# Mutating a Minibinder Against a Bacterial Adenine Methyltransferase

The target is a bacterial adenine methyltransferase.

Target sequence: MYSSHTDCWATPQAFFDQLNGEFGFTLDVCATAENAKCSAFFSPEVDGLVQQWTGICWMNPPYGRSIGRWVQKAFESAMGNGATVVCLLPARTDTRWWHDYCMSAQEIRFVKGRLRFGGGENSAPFPSAIVVFRPNASTTGVLEISAINNNGGAK

Starting binder sequence: MDEARVSLPPIDLTVRPEGDSVRMEIEFHDDPEAERRIRRAIVEFLREIDDPELRNPKAVARRVRAHLEARR

Computed backbone of the complex, before any changes:
Amino acid sequence: MYSSHTDCWATPQAFFDQLNGEFGFTLDVCATAENAKCSAFFSPEVDGLVQQWTGICWMNPPYGRSIGRWVQKAFESAMGNGATVVCLLPARTDTRWWHDYCMSAQEIRFVKGRLRFGGGENSAPFPSAIVVFRPNASTTGVLEISAINNNGGAK
Amino acid sequence: MDEARVSLPPIDLTVRPEGDSVRMEIEFHDDPEAERRIRRAIVEFLREIDDPELRNPKAVARRVRAHLEARR
Repeated sequence: MYSSHTDCWATPQAFFDQLNGEFGFTLDVCATAENAKCSAFFSPEVDGLVQQWTGICWMNPPYGRSIGRWVQKAFESAMGNGATVVCLLPARTDTRWWHDYCMSAQEIRFVKGRLRFGGGENSAPFPSAIVVFRPNASTTGVLEISAINNNGGAK
Repeated sequence: MDEARVSLPPIDLTVRPEGDSVRMEIEFHDDPEAERRIRRAIVEFLREIDDPELRNPKAVARRVRAHLEARR
């Protein structure tokens, strides 16, 4: 069995709801019909990497080899397509995709503790971060860094 | 309640209390290559800092200054 589904970490609903109250997400760029967090979403069949991302996007990508392509797309969509993209990523600050793209984000929030992603009994084996790419505007050259509670994952 | 504001050319740093932690706003002035280097340095520092160390704005501001000066 050569499945890569272990790279698919479904977002905890309560954690998503906390952020959705703040951002008002209109598009889930990487989901299935079963786990989509927005009524508008891109499924694996459509492939979010080849789509136009607009509005206020939620991105929880697969955490395998392709994660850097998703992060690159999020960055490019904010810079060139006017999207706001809020990414839930492992806090792997030593990776190329972190250095190449997340270092250009307008906001980074380190998640306190470990999230309990859907389908798993235990919390994730990695810390998480919220990375916010905003459209290029007069606020270019500003970085906000904070911590965020994972209260939605505590159950 | 008291935020800390520090000018560390080429950046301005504001650290505010936020719940039981802090929120930092870092404004970069002009040089894109310096901005990338300084962003990297700050994020690497924050990855290593403990949550209790992130509570006090003045302490965080001092720690960021020391970290950036050590990397000059």

All structures and binding effects described here are predicted by computation, not measured.

Design 1. Leucine in place of Phe28 is predicted to be binding-neutral. In this binder loop, phenylalanine rests against target Gly141 and shares a backbone hydrogen bond with it, whereas leucine only grazes Thr140 and Gly141. New packing by binder Ile26 and Glu27 may compensate. The starting binder remains the parent sequence.

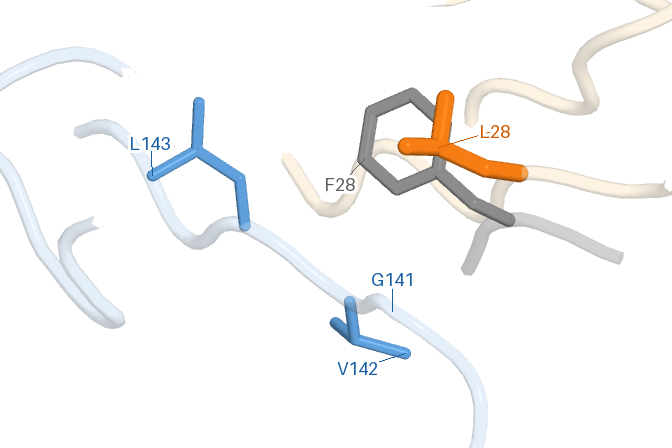
Leucine in place of Phe28 near target Gly141, Val142 and Leu143, with the old side chain gray, the new one orange and target residues blue. The close-ups each come from a single predicted structure, whose polar contacts are dashed; some don't hold up in repeat predictions, and the text doesn't count them.

Design 2. Glutamine in place of Leu46 yields a binder predicted to hold the target more tightly. Leucine, in the first helix, lies against target Ile145. Glutamine meets Phe110 instead, while binder Ile42 takes up contact with Ile145 and Val43 leaves target Trp98 and Met103. The benefit may come from the helix settling differently. This design becomes the parent sequence.

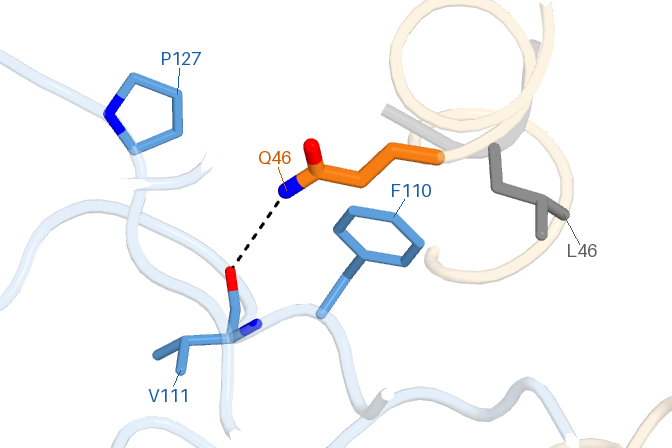
Glutamine in place of Leu46 near target Phe110, Val111 and Pro127, with the old binder overlaid on the new pose.

Design 3. With lysine in place of Arg36, modelled binding is essentially unaltered. Neither side chain keeps a lasting contact with the target from this helix position, and the positive charge is preserved. The mutation is not retained.

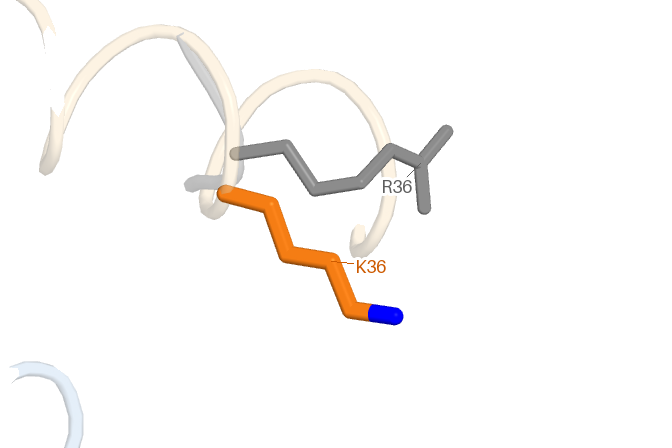
Lysine in place of Arg36, with no target residue close enough to draw.

Design 4. Isoleucine in place of Met24 is computed to be about neutral for binding. Methionine, in the third strand, both hydrogen-bonds through its backbone to target Ile145 and packs against it. Isoleucine keeps only the hydrogen bond, but its similar size and hydrophobicity may make it an adequate substitute here. Methionine stays.

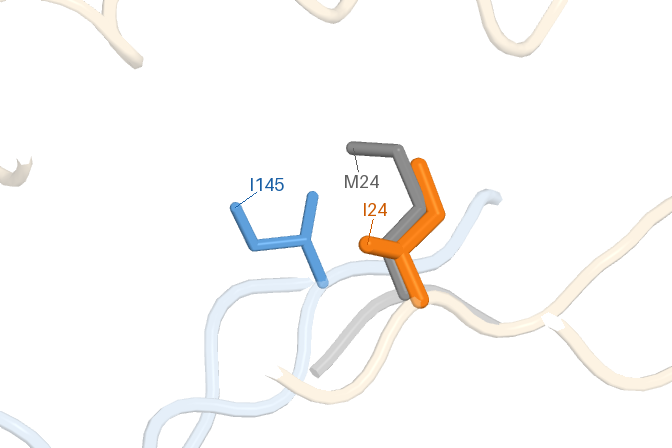
Isoleucine in place of Met24 beside target Ile145.

Design 5. Arginine in place of Ile42 yields a far looser binder in the prediction. Isoleucine reaches from the first helix to target Phe110 and Ile145, and with arginine the complex cannot be modelled reliably. Burying a charge against these nonpolar side chains is probably too costly, and the mutation is dropped.

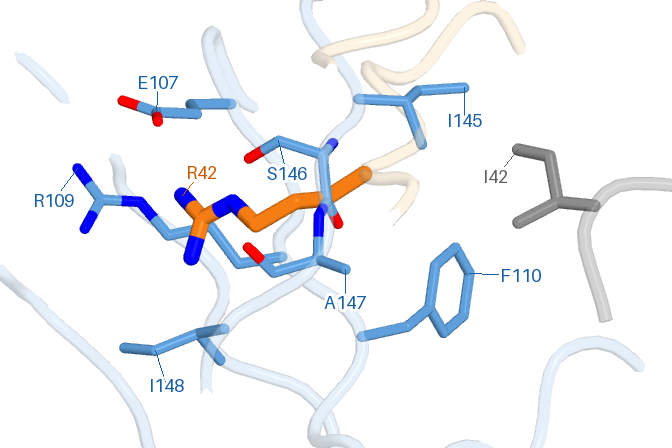
Arginine in place of Ile42, overlaid on the parent's pose near target Arg109, Phe110 and Ile145.

Design 6. With arginine in place of Met24, predicted binding is sharply reduced. Methionine's contacts with target Ile145 give way to a complex with no dependable arrangement. A charged group likely suits this hydrophobic surface no better from the strand than from the helix, so methionine is kept.

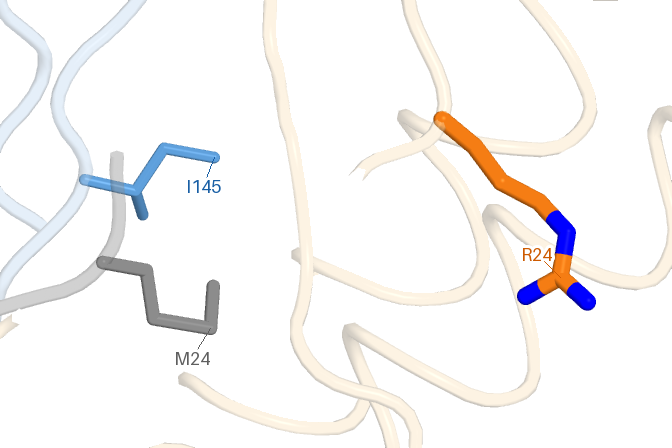
Arginine in place of Met24, overlaid on the parent's pose beside target Ile145.

Design 7. Alanine in place of Met24 is a predicted loss for binding. The backbone hydrogen bond to target Ile145 survives, but the side-chain packing does not. A methyl group presumably leaves empty space that methionine or isoleucine would fill. The parent sequence stands.

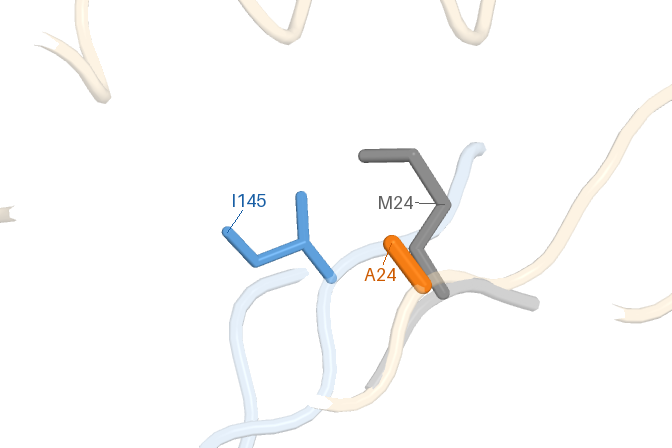
Alanine in place of Met24 beside target Ile145.

Design 8. Asparagine in place of Arg16 is expected to give a much weaker binder. Arginine forms a salt bridge from the second strand to target Glu144, and the variant has no trustworthy bound position. Asparagine, short and neutral, probably cannot offset that acidic charge. Arginine stays.

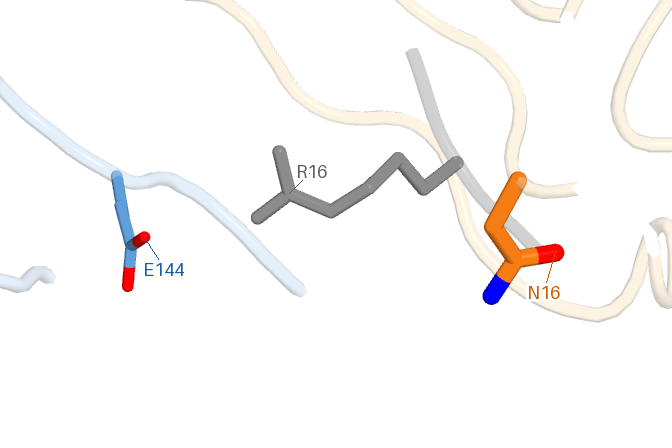
Asparagine in place of Arg16, overlaid on the parent's pose near target Glu144.

Design 9. With serine in place of Met24, computed binding is reduced. Like alanine, serine preserves the backbone bond to target Ile145 and loses the packing. Its small polar side chain seems a poor match for a hydrocarbon neighbor, and it is not adopted.

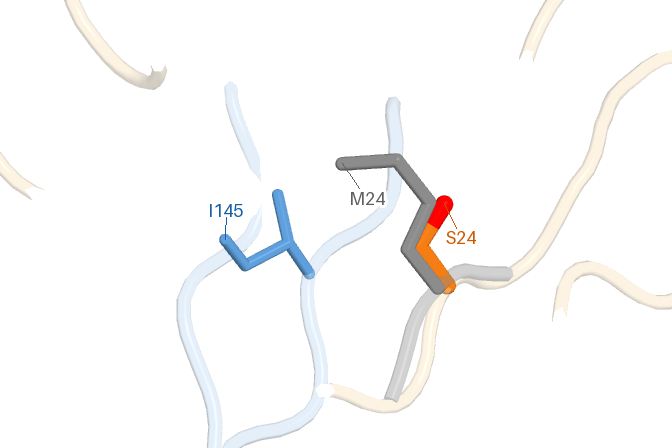
Serine in place of Met24 beside target Ile145.

Design 10. Methionine in place of Ile26 is a loss for modelled binding. Both residues make the third strand's backbone hydrogen bond to target Leu143, and methionine adds contact with Ile145. The contacts do not explain the decline, though branched isoleucine may support the strand better. Isoleucine is retained.

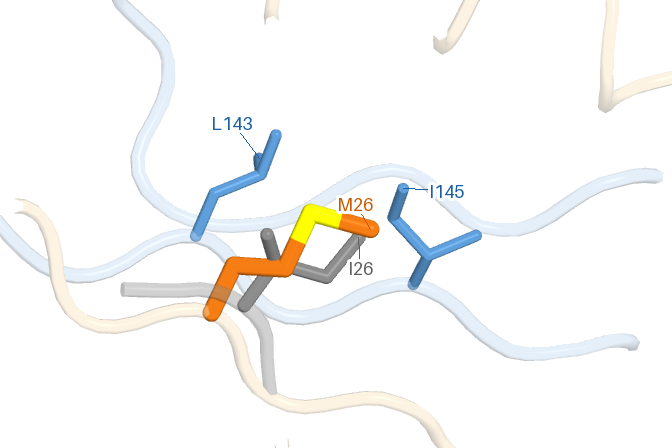
Methionine in place of Ile26 near target Leu143 and Ile145.

Design 11. Tyrosine in place of Met24 yields a looser predicted binder. Tyrosine keeps both the backbone bond and the packing with target Ile145, so contact alone is not enough. Its rigid ring may fit less comfortably than a flexible chain. The parent sequence is unchanged.

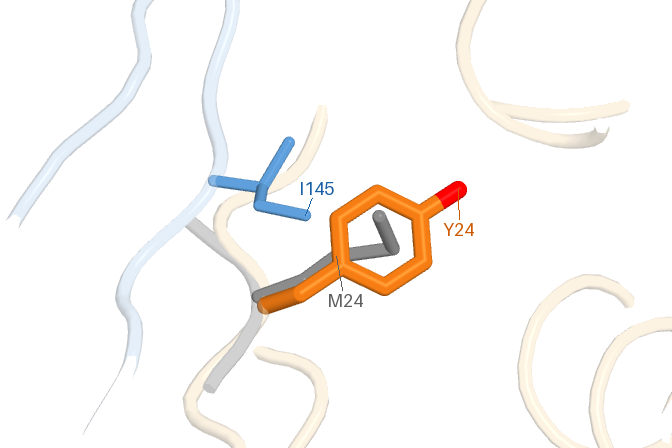
Tyrosine in place of Met24 beside target Ile145.

Design 12. With asparagine in place of Arg40, predicted binding is enhanced. This helix arginine touches target His99 and Met103 in the starting binder but has no stable partner in the parent sequence, and asparagine has none either. The effect appears indirect: binder Phe28 now meets target Val142, Ile38 meets Met103, and Gln46 hydrogen-bonds to Thr93. The mutation joins Gln46 in the parent sequence.

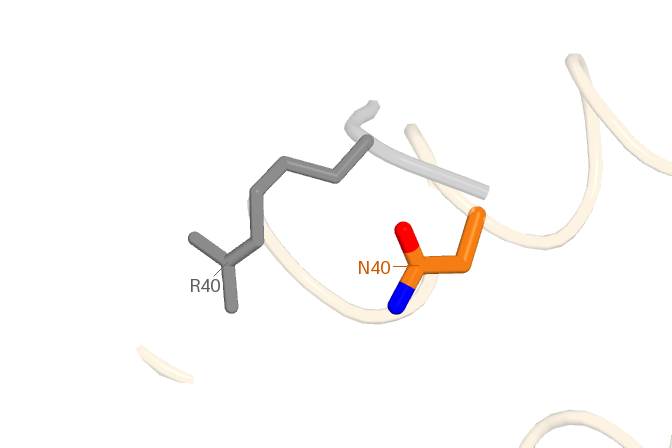
Asparagine in place of Arg40, with no target residue close enough to draw.

Design 13. Aspartate in place of Glu35 is computed to be a loss for binding. Glutamate brushes target Met103 from the first helix, while the shorter aspartate has no persistent contact. Binder Gln46 also loses its bond to target Thr93, and Ile49 its contact with Lys112. Aspartate is less favorable in helices and may unsettle this one, so glutamate stays.

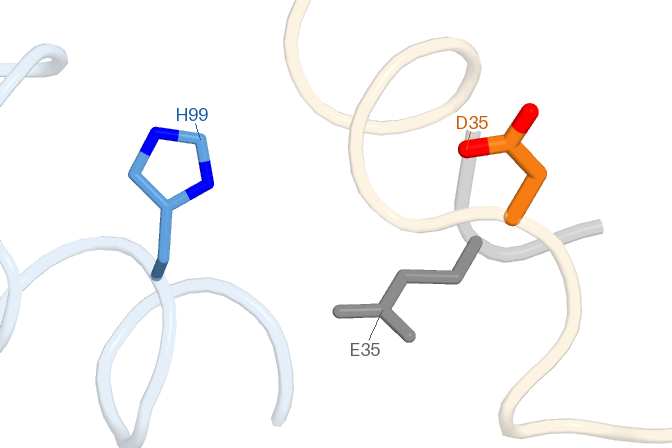
Aspartate in place of Glu35 near target His99.

Design 14. Leucine in place of Val22 yields a binder expected to be looser. Either strand residue only skims target Ile145, Ser146 and Ala147. Elsewhere, binder Phe28, Ile38 and Phe45 lose their packing with target Val142, Met103 and Phe110, respectively, suggesting that the extra bulk disturbs the binder's own shape. Valine is kept.

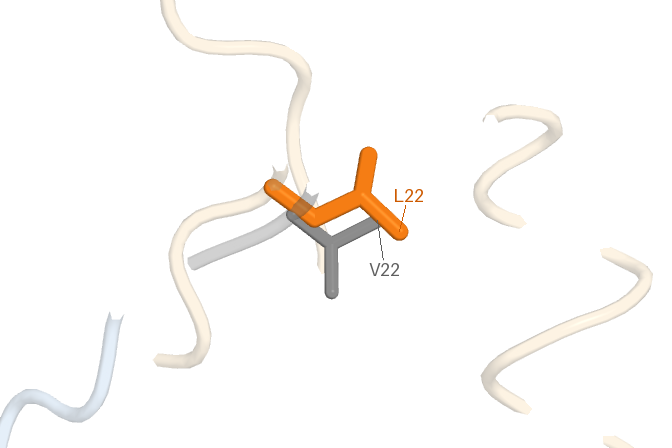
Leucine in place of Val22, with no target residue close enough to draw.

Design 15. With glutamine in place of Glu25, modelled binding is enhanced. Glutamate on the third strand sits against target Glu144, pairing like charges. Glutamine hydrogen-bonds to Glu144 and packs against both it and Val142, while binder Arg16 regains its salt bridge to Glu144. Relief of repulsion is the likely cause, and the mutation enters the parent sequence.

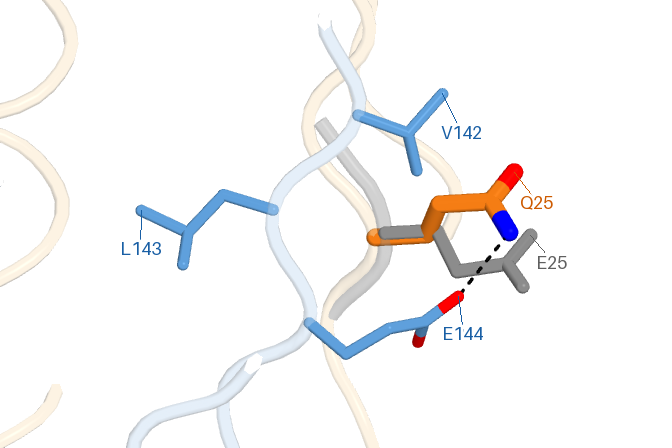
Glutamine in place of Glu25 near target Val142, Leu143 and Glu144.

Design 16. Lysine in place of Ser21 is a predicted loss for binding. Serine, early in the third strand, lightly touches target Lys112 and Ala147. Lysine packs against Ala147, but binder Arg55 now lies near Lys112. Crowding of positive charges may outweigh the added contact, and serine stays.

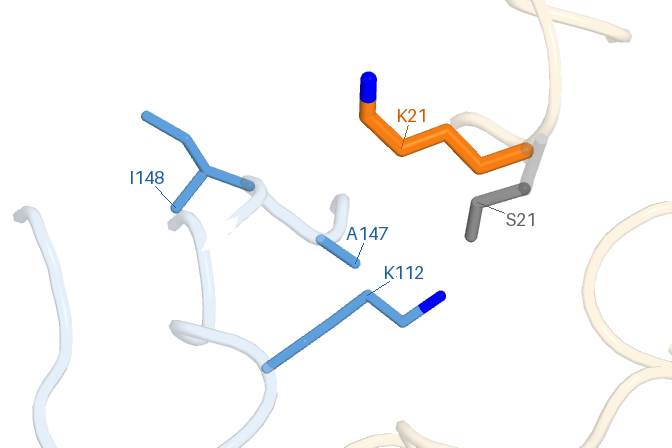
Lysine in place of Ser21 near target Lys112, Ala147 and Ile148.

Design 17. Asparagine in place of Arg39 yields a tighter binder in the model. Arginine lies against target His99 and Met103. Asparagine keeps the Met103 contact and hydrogen-bonds to Trp98 and the backbone of Thr93. Binder Glu35 and Val43 gain packing with Met103 and Thr93, respectively, although Ile26 and Phe28 lose some of theirs. The short amide probably lets the helix sit closer while satisfying polar groups. This design becomes the parent sequence.

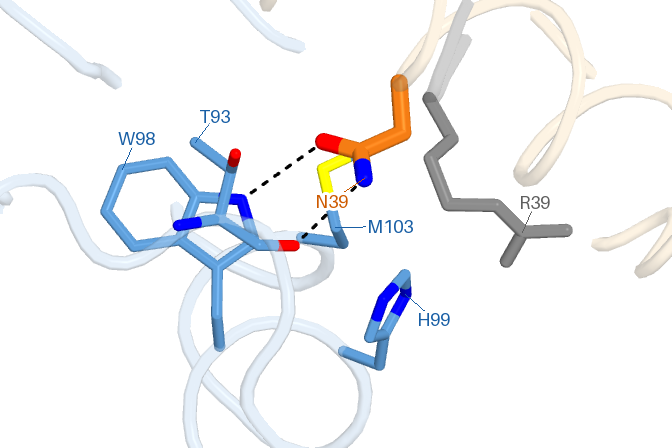
Asparagine in place of Arg39 near target Thr93, Trp98, His99 and Met103.

Design 18. With isoleucine in place of Met24, now in the updated parent sequence, predicted binding is reduced. Isoleucine again keeps the backbone bond to target Ile145 without the packing, and this time binder Ile42 also loses contact with target Met103. A mutation tolerated in design 4 is costly here, perhaps because the rearranged interface depends more on methionine's reach. Methionine stays.

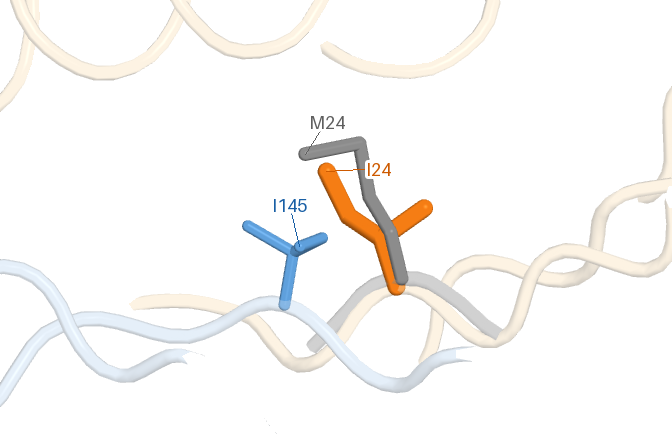
Isoleucine in place of Met24 beside target Ile145.

Design 19. Lysine in place of Ser21, applied to the current parent sequence, is a loss for computed binding. Serine's light contacts with target Lys112 and Ala147 become equally light ones with Ala147, Ile148 and Asn149. Binder Asp20 loses its salt bridge to Lys112, and Gln46 leaves target Pro127. As in design 16, added positive charge near Lys112 seems unwelcome, and the mutation is discarded.

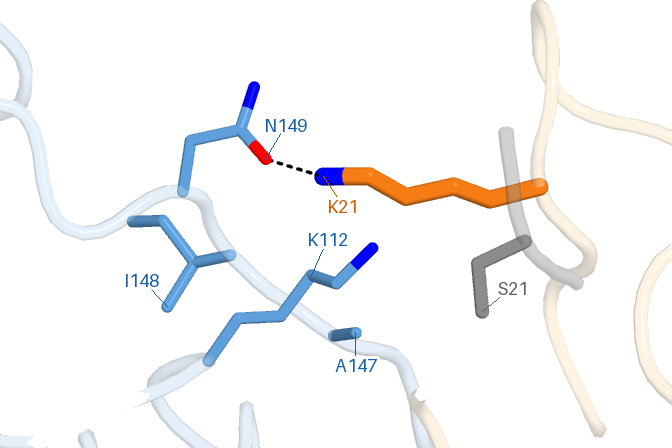
Lysine in place of Ser21 near target Lys112, Ala147, Ile148 and Asn149.

The best binder overall is design 17, which carries Gln25, Asn39, Asn40 and Gln46. Its interface is modelled with confidence, and it is predicted to bind far better than the starting sequence.

Final binder sequence: MDEARVSLPPIDLTVRPEGDSVRMQIEFHDDPEAERRINNAIVEFQREIDDPELRNPKAVARRVRAHLEARR

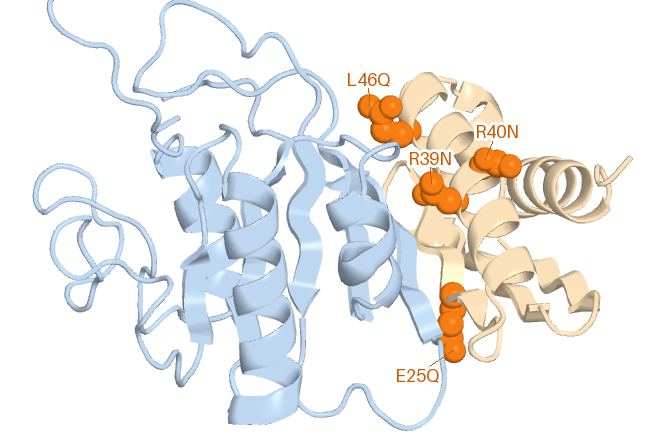
The final complex, with the target pale blue, the binder pale orange and the side chains that differ from the start as orange spheres.

For this target, the predictions favor a binder strand whose positions 24, 26 and 28 make backbone hydrogen bonds to target Ile145, Leu143 and Gly141, alongside a helix that covers the hydrophobic surface. Methionine is preferred at 24 and isoleucine at 26, and binder Ile42, Phe45 and Ile49 gather around target Phe110. Neutral amides suit the surrounding positions: glutamine at 25 beside target Glu144, asparagine at 39 toward Thr93 and Trp98, glutamine at 46 against Phe110 and Pro127, and, indirectly, asparagine at 40.

The predictions also favor complementary charges, with binder Asp20 opposite target Lys112 and Arg23 opposite Glu107 and Glu144. Binder Arg16 appears worth keeping, although its salt bridge is not seen in every model, including the final one. They disfavor arginine at 24 or 42 most strongly, along with asparagine at 16. They also weigh against small or aromatic residues at 24, an acid at 25, lysine at 21, leucine at 22 and aspartate at 35.